Biochemist: Which surface does this minibinder cover on its target, the mycothiol maleylpyruvate isomerase N-terminal domain from Arachnia?

Target: MDTRITQFLGHVDTFTRRIANLETDRWENPSPCEGWSAKEVLDHVIDTQRDVFGNRGLELGPRPEGAPHEAWAAHAAAVRSAVTDEETLLATYDSFFGPTTLADTLLSFYRFDLIIHAWDIQRAAGNDLELSDTELAFLETCIPSWGDIFYQDGICKRPVEVPDDADRQTRVLALTGRRC

Starting binder: MDSFRRFMLDFLYEFLRHFGDQGDPEVKEILDLFERFRESGDISEEDIRDLLKLINSYIKSNPDLKKAFQRFFRF

Backbone model:
């Protein structure tokens, strides 16, 4: 199995573990994504991934329903089945700056989505999810790439102030309007 | 150019091609900048910042386009 596909599945596994023990009543709590509960954040992660796969001709079957853990588990299982079609994931197609693949898209944008929203879901439950140094380095690369588009109304909140002695994670999440 | 930035710029190009008013001089200016960057093969950080400012301004000034963009991204 290609390294890119293995890495993406690893990120899916990490997200799965990060939401696995969230108590049922916590899914209804407000999240750092303004106007969204933890469940609505999860729905966004699921639906966005399904759109990306579908746009490249990979249908994941019916959109799972039910309790948040069960819906995610069913979605993640459909993703694992879909990525066994390595030829489709690795097929090059033209983009403006040259050939790209679905696998590269999943490792770029949807990795960002998985990191940020795992934190949001845990924060809704009252927890402070610790991000790895590798994840923080990835976010530090991604956030500036948007310029001011990132801060458009309805996309992401403006940066928040942090103490001069704030740790790396606090500083990185603050760029996304998130308070540790 | 790193993979996330490349993904984002590729997305913005395709988004403007599909949803932007192709007769609008502002869209034409933005798409011409994309083409010059691709042809030159040398895109500075300043050039990327300026391009993103133009795209941001265009999306903000067009409510239907802004709504379409928001369907793809929420953080």
């Amino acid at each position: 199995m290609d390294t890119r596909i293995t890495q993406f599945l690893g990120h899916v596994d990490t997200f799965t573990r990060r939401i696995a023990n969230l108590e049922t009543d916590r899914w209804e709590n407000p999240s750092p994504c303004e106007g969204w509960s933890a469940k609505e954040v999860l729905d966004h992660v699921i639906d966005t991934q399904r759109d990306v796969f579908g746009n490249r001709g990979l249908e994941l079957g019916p959109r799972p329903e039910g309790a948040p853990h069960e819906a995610w588990a069913a979605h993640a299982a459909a993703v694992r089945s879909a990525v066994t079609d390595e030829e489709t994931l690795l097929a090059t197609y033209d983009s403006f700056f040259g050939p790209t693949t679905l696998a590269d898209t999943l490792l770029s944008f949807y990795r960002f989505d998985l990191i940020i929203h795992a934190w949001d879901i845990q924060r809704a439950a009252g927890n402070d999810l610790e991000l790895s140094d590798t994840e923080l380095a990835f976010l530090e690369t991604c956030i500036p790439s948007w310029g001011d588009i990132f801060y458009q109304d309805g996309i992401c909140k403006r940066p928040v102030e942090v103490p001069d002695d704030a740790d790396r994670q606090t500083r990185v999440l603050a760029l996304t309007g998130r308070r540790c | 150019m790193d993979s996330f930035r490349r993904f984002m710029l590729d997305f913005l190009y395709e988004f403007l091609r599909h949803f932007g008013d192709q007769g609008d001089p502002e869209v034409k200016e933005i798409l011409d900048l994309f083409e010059r960057f691709r042809e030159s093969g040398d895109i500075s950080e300043e050039d990327i910042r300026d391009l993103l400012k133009l795209i941001n301004s265009y999306i903000k000034s067009n409510p239907d386009l802004k709504k379409a963009f928001q369907r793809f991204f929420r953080f």

Structural biologist: A largely hydrophobic one, from the target's Phe96–Phe97 loop across Phe109 to Trp146, Ile149 and Ile155. All structures and binding effects here are computed and may be mistaken. Each mutant is compared with the parent, the best design so far.

Biochemist: Should we expect F4L/D10N to improve the binder?

Structural biologist: Yes, improvement is expected, making this the parent. Leu4 gives up the target's Ser108 and Phe109 but reaches Thr141, while binder Met8 gains Phe109 and Ile149. Asn10 keeps hydrogen bonds to target Ser95 and the Phe97 backbone without aspartate's charge. Either mutation could be responsible.

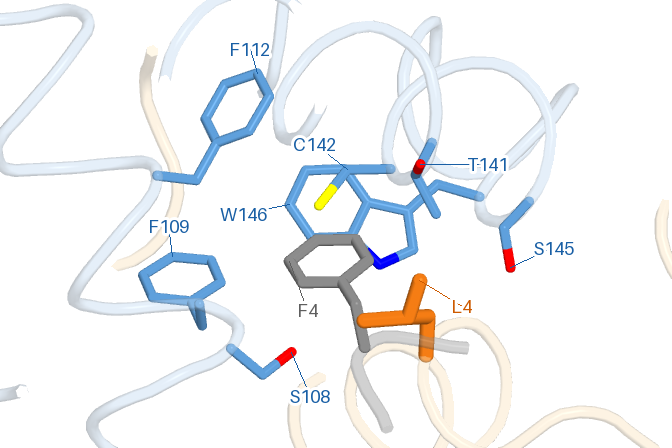
F4L beside target Phe109, Cys142 and Trp146, with the old side chain gray, the new orange and target residues blue. The close-ups each come from a single predicted structure, whose polar contacts are dashed; the text follows the consensus of the predictions, so the two can differ.

Biochemist: Sort N56G: stronger, weaker or unchanged?

Structural biologist: Much weaker, by prediction. Asn56 hydrogen-bonds to target Gln152, which glycine only grazes. Glycine may also loosen the binder's third helix.

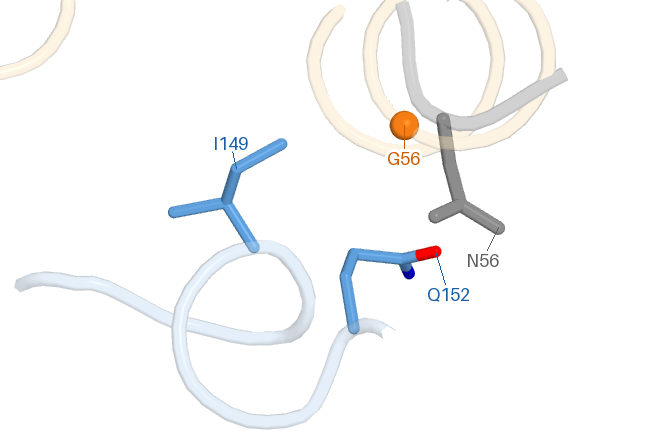
N56G near target Ile149 and Gln152, with the old binder overlaid on the new pose.

Biochemist: Tell me if D2F/L4W/N10W/F75V compromises binding.

Structural biologist: Yes, severely, in the model. Phe2 loses the hydrogen bond to target Ser145, and Trp10 those to Ser95 and Phe97. Trp4 finds additional packing, but at the binder's tail Val75 no longer reaches target Phe109, Asp113 or Trp146. The blame can't be divided.

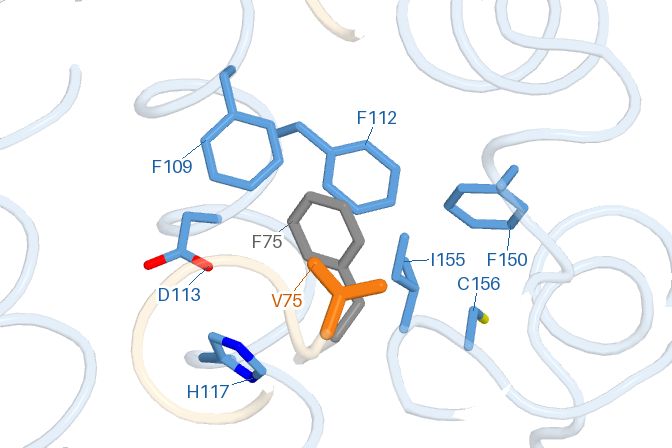
F75V among target Phe109, Phe112 and Phe150.

Biochemist: Would R5S/R6Y/R38I/K66H be an improvement?

Structural biologist: No, expect a steep decline, with no reliable placement of the binder. In the parent, Arg5 hydrogen-bonds to the target's Ser145 backbone, Arg6 and Arg38 lie against its Phe97, and Lys66 hardly participates. Which loss matters is unclear.

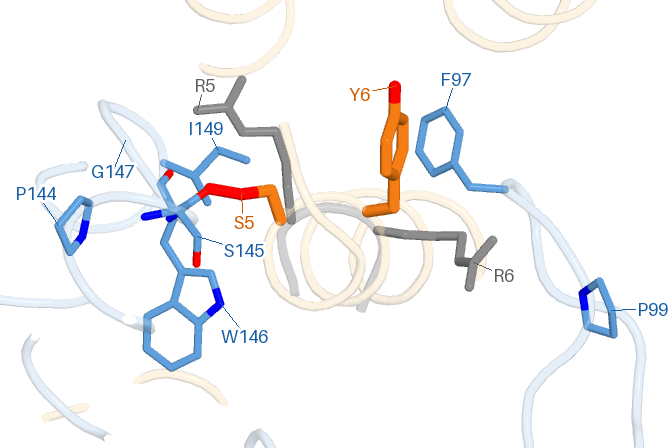
R5S/R6Y near target Phe97, Pro99 and Ser145.

Biochemist: Is F11W stronger, weaker or no change?

Structural biologist: No real change is predicted, so the parent stays. Phe11 touches target Thr105, Phe109 and Tyr110, whereas tryptophan keeps only Tyr110. Apparently either aromatic ring is tolerated.

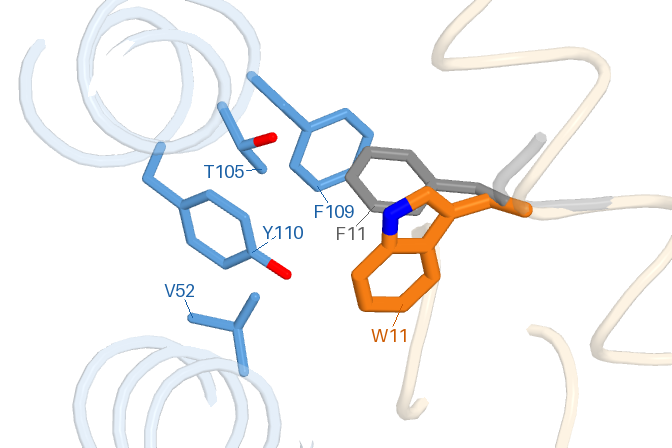
F11W beside target Thr105, Phe109 and Tyr110.

Biochemist: Does L9R/I55W/F73K/F75Y compromise binding?

Structural biologist: Yes, heavily, according to the prediction, and no trustworthy pose emerges. Charges replace Leu9, which touches target Phe97 and Ile149, and Phe73, which touches Ile155. Position 75 gains a hydroxyl in a mostly nonpolar pocket, and peripheral position 55 gains bulk. Any of these could contribute.

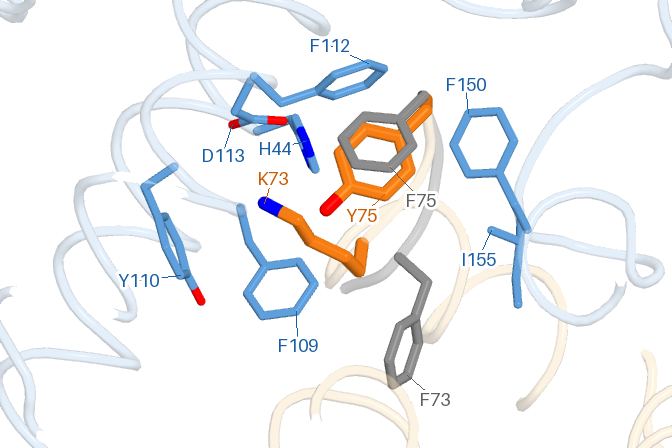
F73K/F75Y near target Phe109, Phe112 and Ile155.

Biochemist: Should we expect a gain from R5Y alone?

Structural biologist: No, expect a large decline. Tyrosine rests on target Ser145 without arginine's hydrogen bond to its backbone, and binder Leu4 and Met8 lose contacts too. A rigid ring may disturb how the first helix sits.

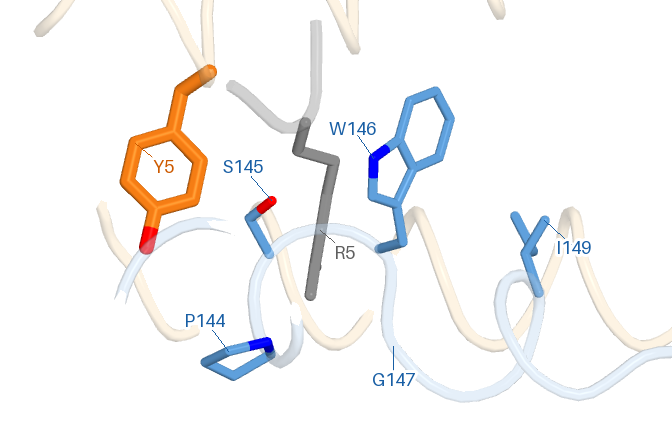
R5Y beside target Ser145, Trp146 and Ile149.

Biochemist: Which bin for F73L: stronger, weaker or unchanged?

Structural biologist: Essentially unchanged in the model, and not adopted. Leucine leans on target Ile155 as phenylalanine does, suggesting that this contact needs no aromatic ring.

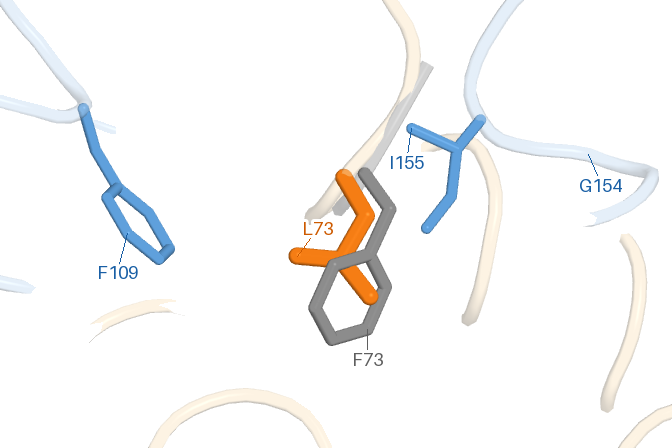
F73L near target Phe109 and Ile155.

Biochemist: Tell me whether R6E hurts binding.

Structural biologist: Yes, binding is predicted to suffer. Both side chains touch target Phe97, so the contacts don't explain it. The target is acidic overall, which may disfavor the charge reversal.

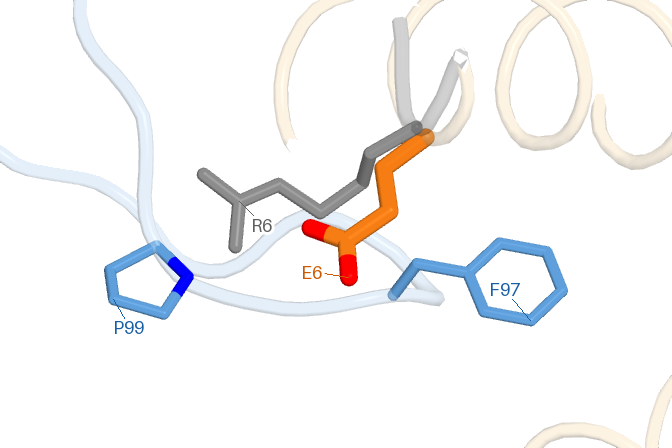
R6E beside target Phe97 and Pro99.

Biochemist: If we introduce F75L, should the binder improve?

Structural biologist: Yes, a gain is expected, and this becomes the parent. Leucine keeps target Phe109, Phe112, Asp113, Trp146, Phe150 and Ile155, along with the backbone hydrogen bond to Ile155. It loses Cys156, but its backbone now hydrogen-bonds to Arg178. Perhaps it fills the pocket while letting the chain end settle better.

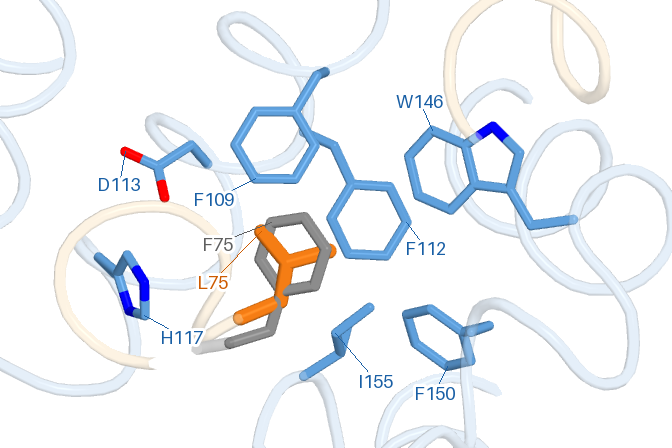
F75L among target Phe109, Phe112, Trp146 and Phe150.

Biochemist: Sort Y13W/L75A into stronger, weaker or no change.

Structural biologist: Weaker, as modelled. Trp13 meets target Phe96 just as tyrosine does. Ala75 retains the backbone hydrogen bonds but falls short of target Phe109, Asp113 and Trp146. An underfilled pocket is plausible, though Trp13 can't be cleared.

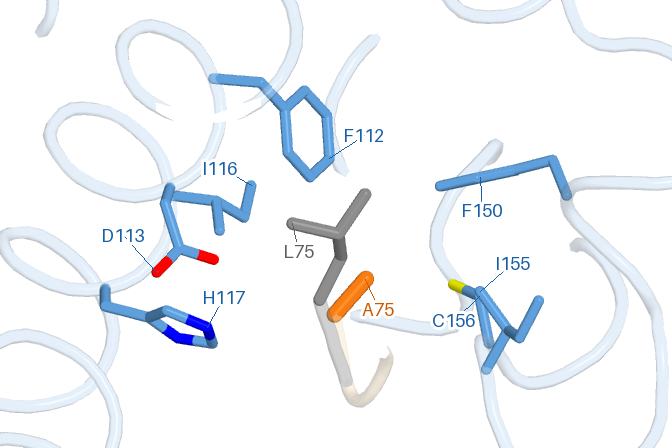
L75A near target Phe112, Phe150 and Ile155.

Biochemist: Is binding compromised by I43V?

Structural biologist: Yes, greatly, in the prediction. From a binder loop, Ile43 reaches target Phe97; valine, one carbon smaller, makes no lasting contact. Binder Asp2, Leu4 and Met8 also lose interactions, so the effect seems to spread to the first helix.

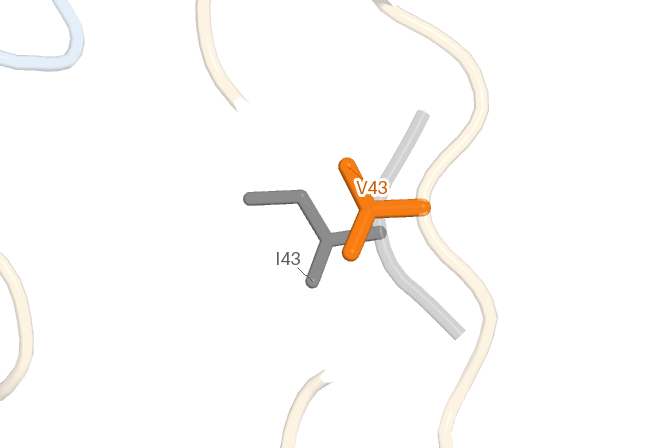
I43V, with the old binder overlaid on the new pose and no target residue near enough to draw.

Biochemist: Should L9S make a better binder?

Structural biologist: No, expect a sharp decline. Leu9 spans target Phe97 and Ile149, while small, polar serine keeps only Phe97. Binder Asp2 and Arg5 lose their hydrogen bonds to target Ser145 as well. Leucine probably braces the helix between two hydrophobic patches.

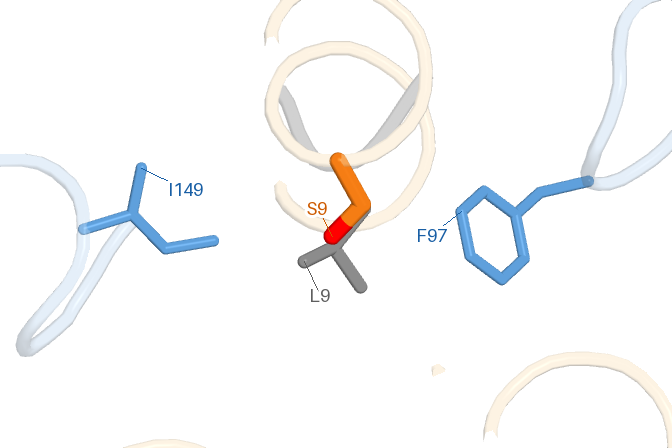
L9S near target Phe97 and Ile149.

Biochemist: Where does E35A fall: stronger, weaker or unchanged?

Structural biologist: Stronger, by prediction, so it becomes the parent. Glu35, on the second helix, lies against target Phe96, which alanine scarcely reaches. No new contact explains the gain. Removing a charge beside that ring may help, as may alanine's preference for helices.

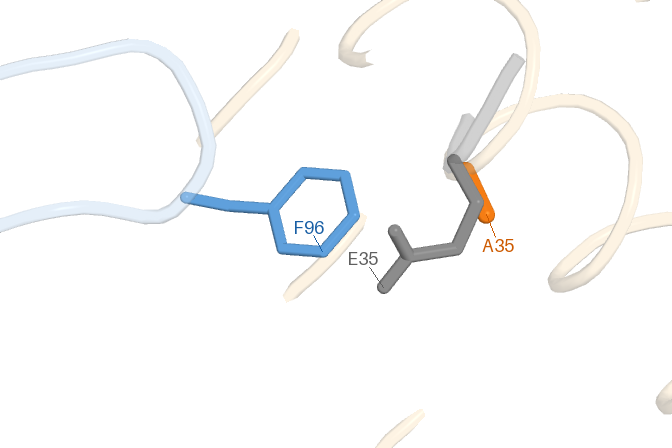
E35A beside target Phe96.

Biochemist: Tell me if R5K/F7I/Q70R/F72M compromises binding.

Structural biologist: It doesn't; it is predicted to strengthen it, and all four are kept. Lys5 stays positive but loses the hydrogen bond to target Ser145, so that bond seems dispensable. Ile7 keeps target Thr105 and releases Phe109, while binder Phe11 gains Thr105 and Tyr110. Arg70 moves from target Gly154 to Trp36, and Met72 sheds phenylalanine's contact with acidic Asp51. No single mutation can take the credit.

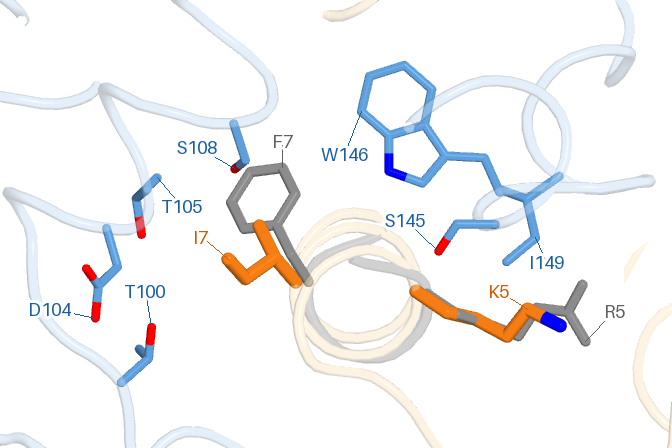
R5K/F7I near target Thr105, Ser145 and Trp146.

Biochemist: Which design is best overall?

Structural biologist: That last mutant, carrying F4L/R5K/F7I/D10N/E35A/Q70R/F72M/F75L. It is predicted to bind far better than the starting design, with a confidently modelled interface.

Final binder: MDSLKRIMLNFLYEFLRHFGDQGDPEVKEILDLFARFRESGDISEEDIRDLLKLINSYIKSNPDLKKAFRRMFRL

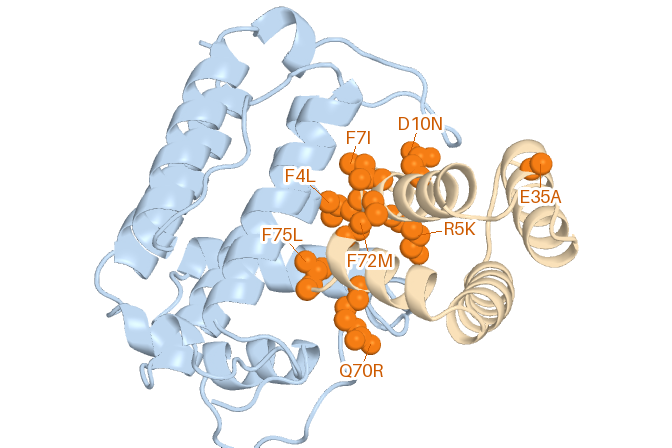
The final complex, with the target pale blue, the binder pale orange and side chains that differ from the start as orange spheres.

Biochemist: So what does this target want from a binder?

Structural biologist: The predictions favor hydrophobic side chains of well-matched size. Binder Leu75 fills the pocket around target Phe109, Phe112 and Phe150 while its backbone bonds to Ile155 and Arg178. Leu9 links target Phe97 to Ile149, Met8 covers Trp146, and Ile43 joins Tyr13, Phe34 and Arg38 around the Phe96–Phe97 loop. Binder position 11 accepts phenylalanine or tryptophan, and 73 phenylalanine or leucine.

Among the binder's polar residues, the models favor keeping Asn10 by target Ser95, Asn56, and positive side chains at 5 and 6. Binder Arg49 forms a modelled salt bridge with target Asp148, and Arg71 with Asp47 and Asp51, though neither is tested by mutation. The predictions argue against glutamate at binder positions 6 and 35, tyrosine at 5, glycine at 56, smaller side chains at 9 and 43, and probably anything smaller than leucine at 75.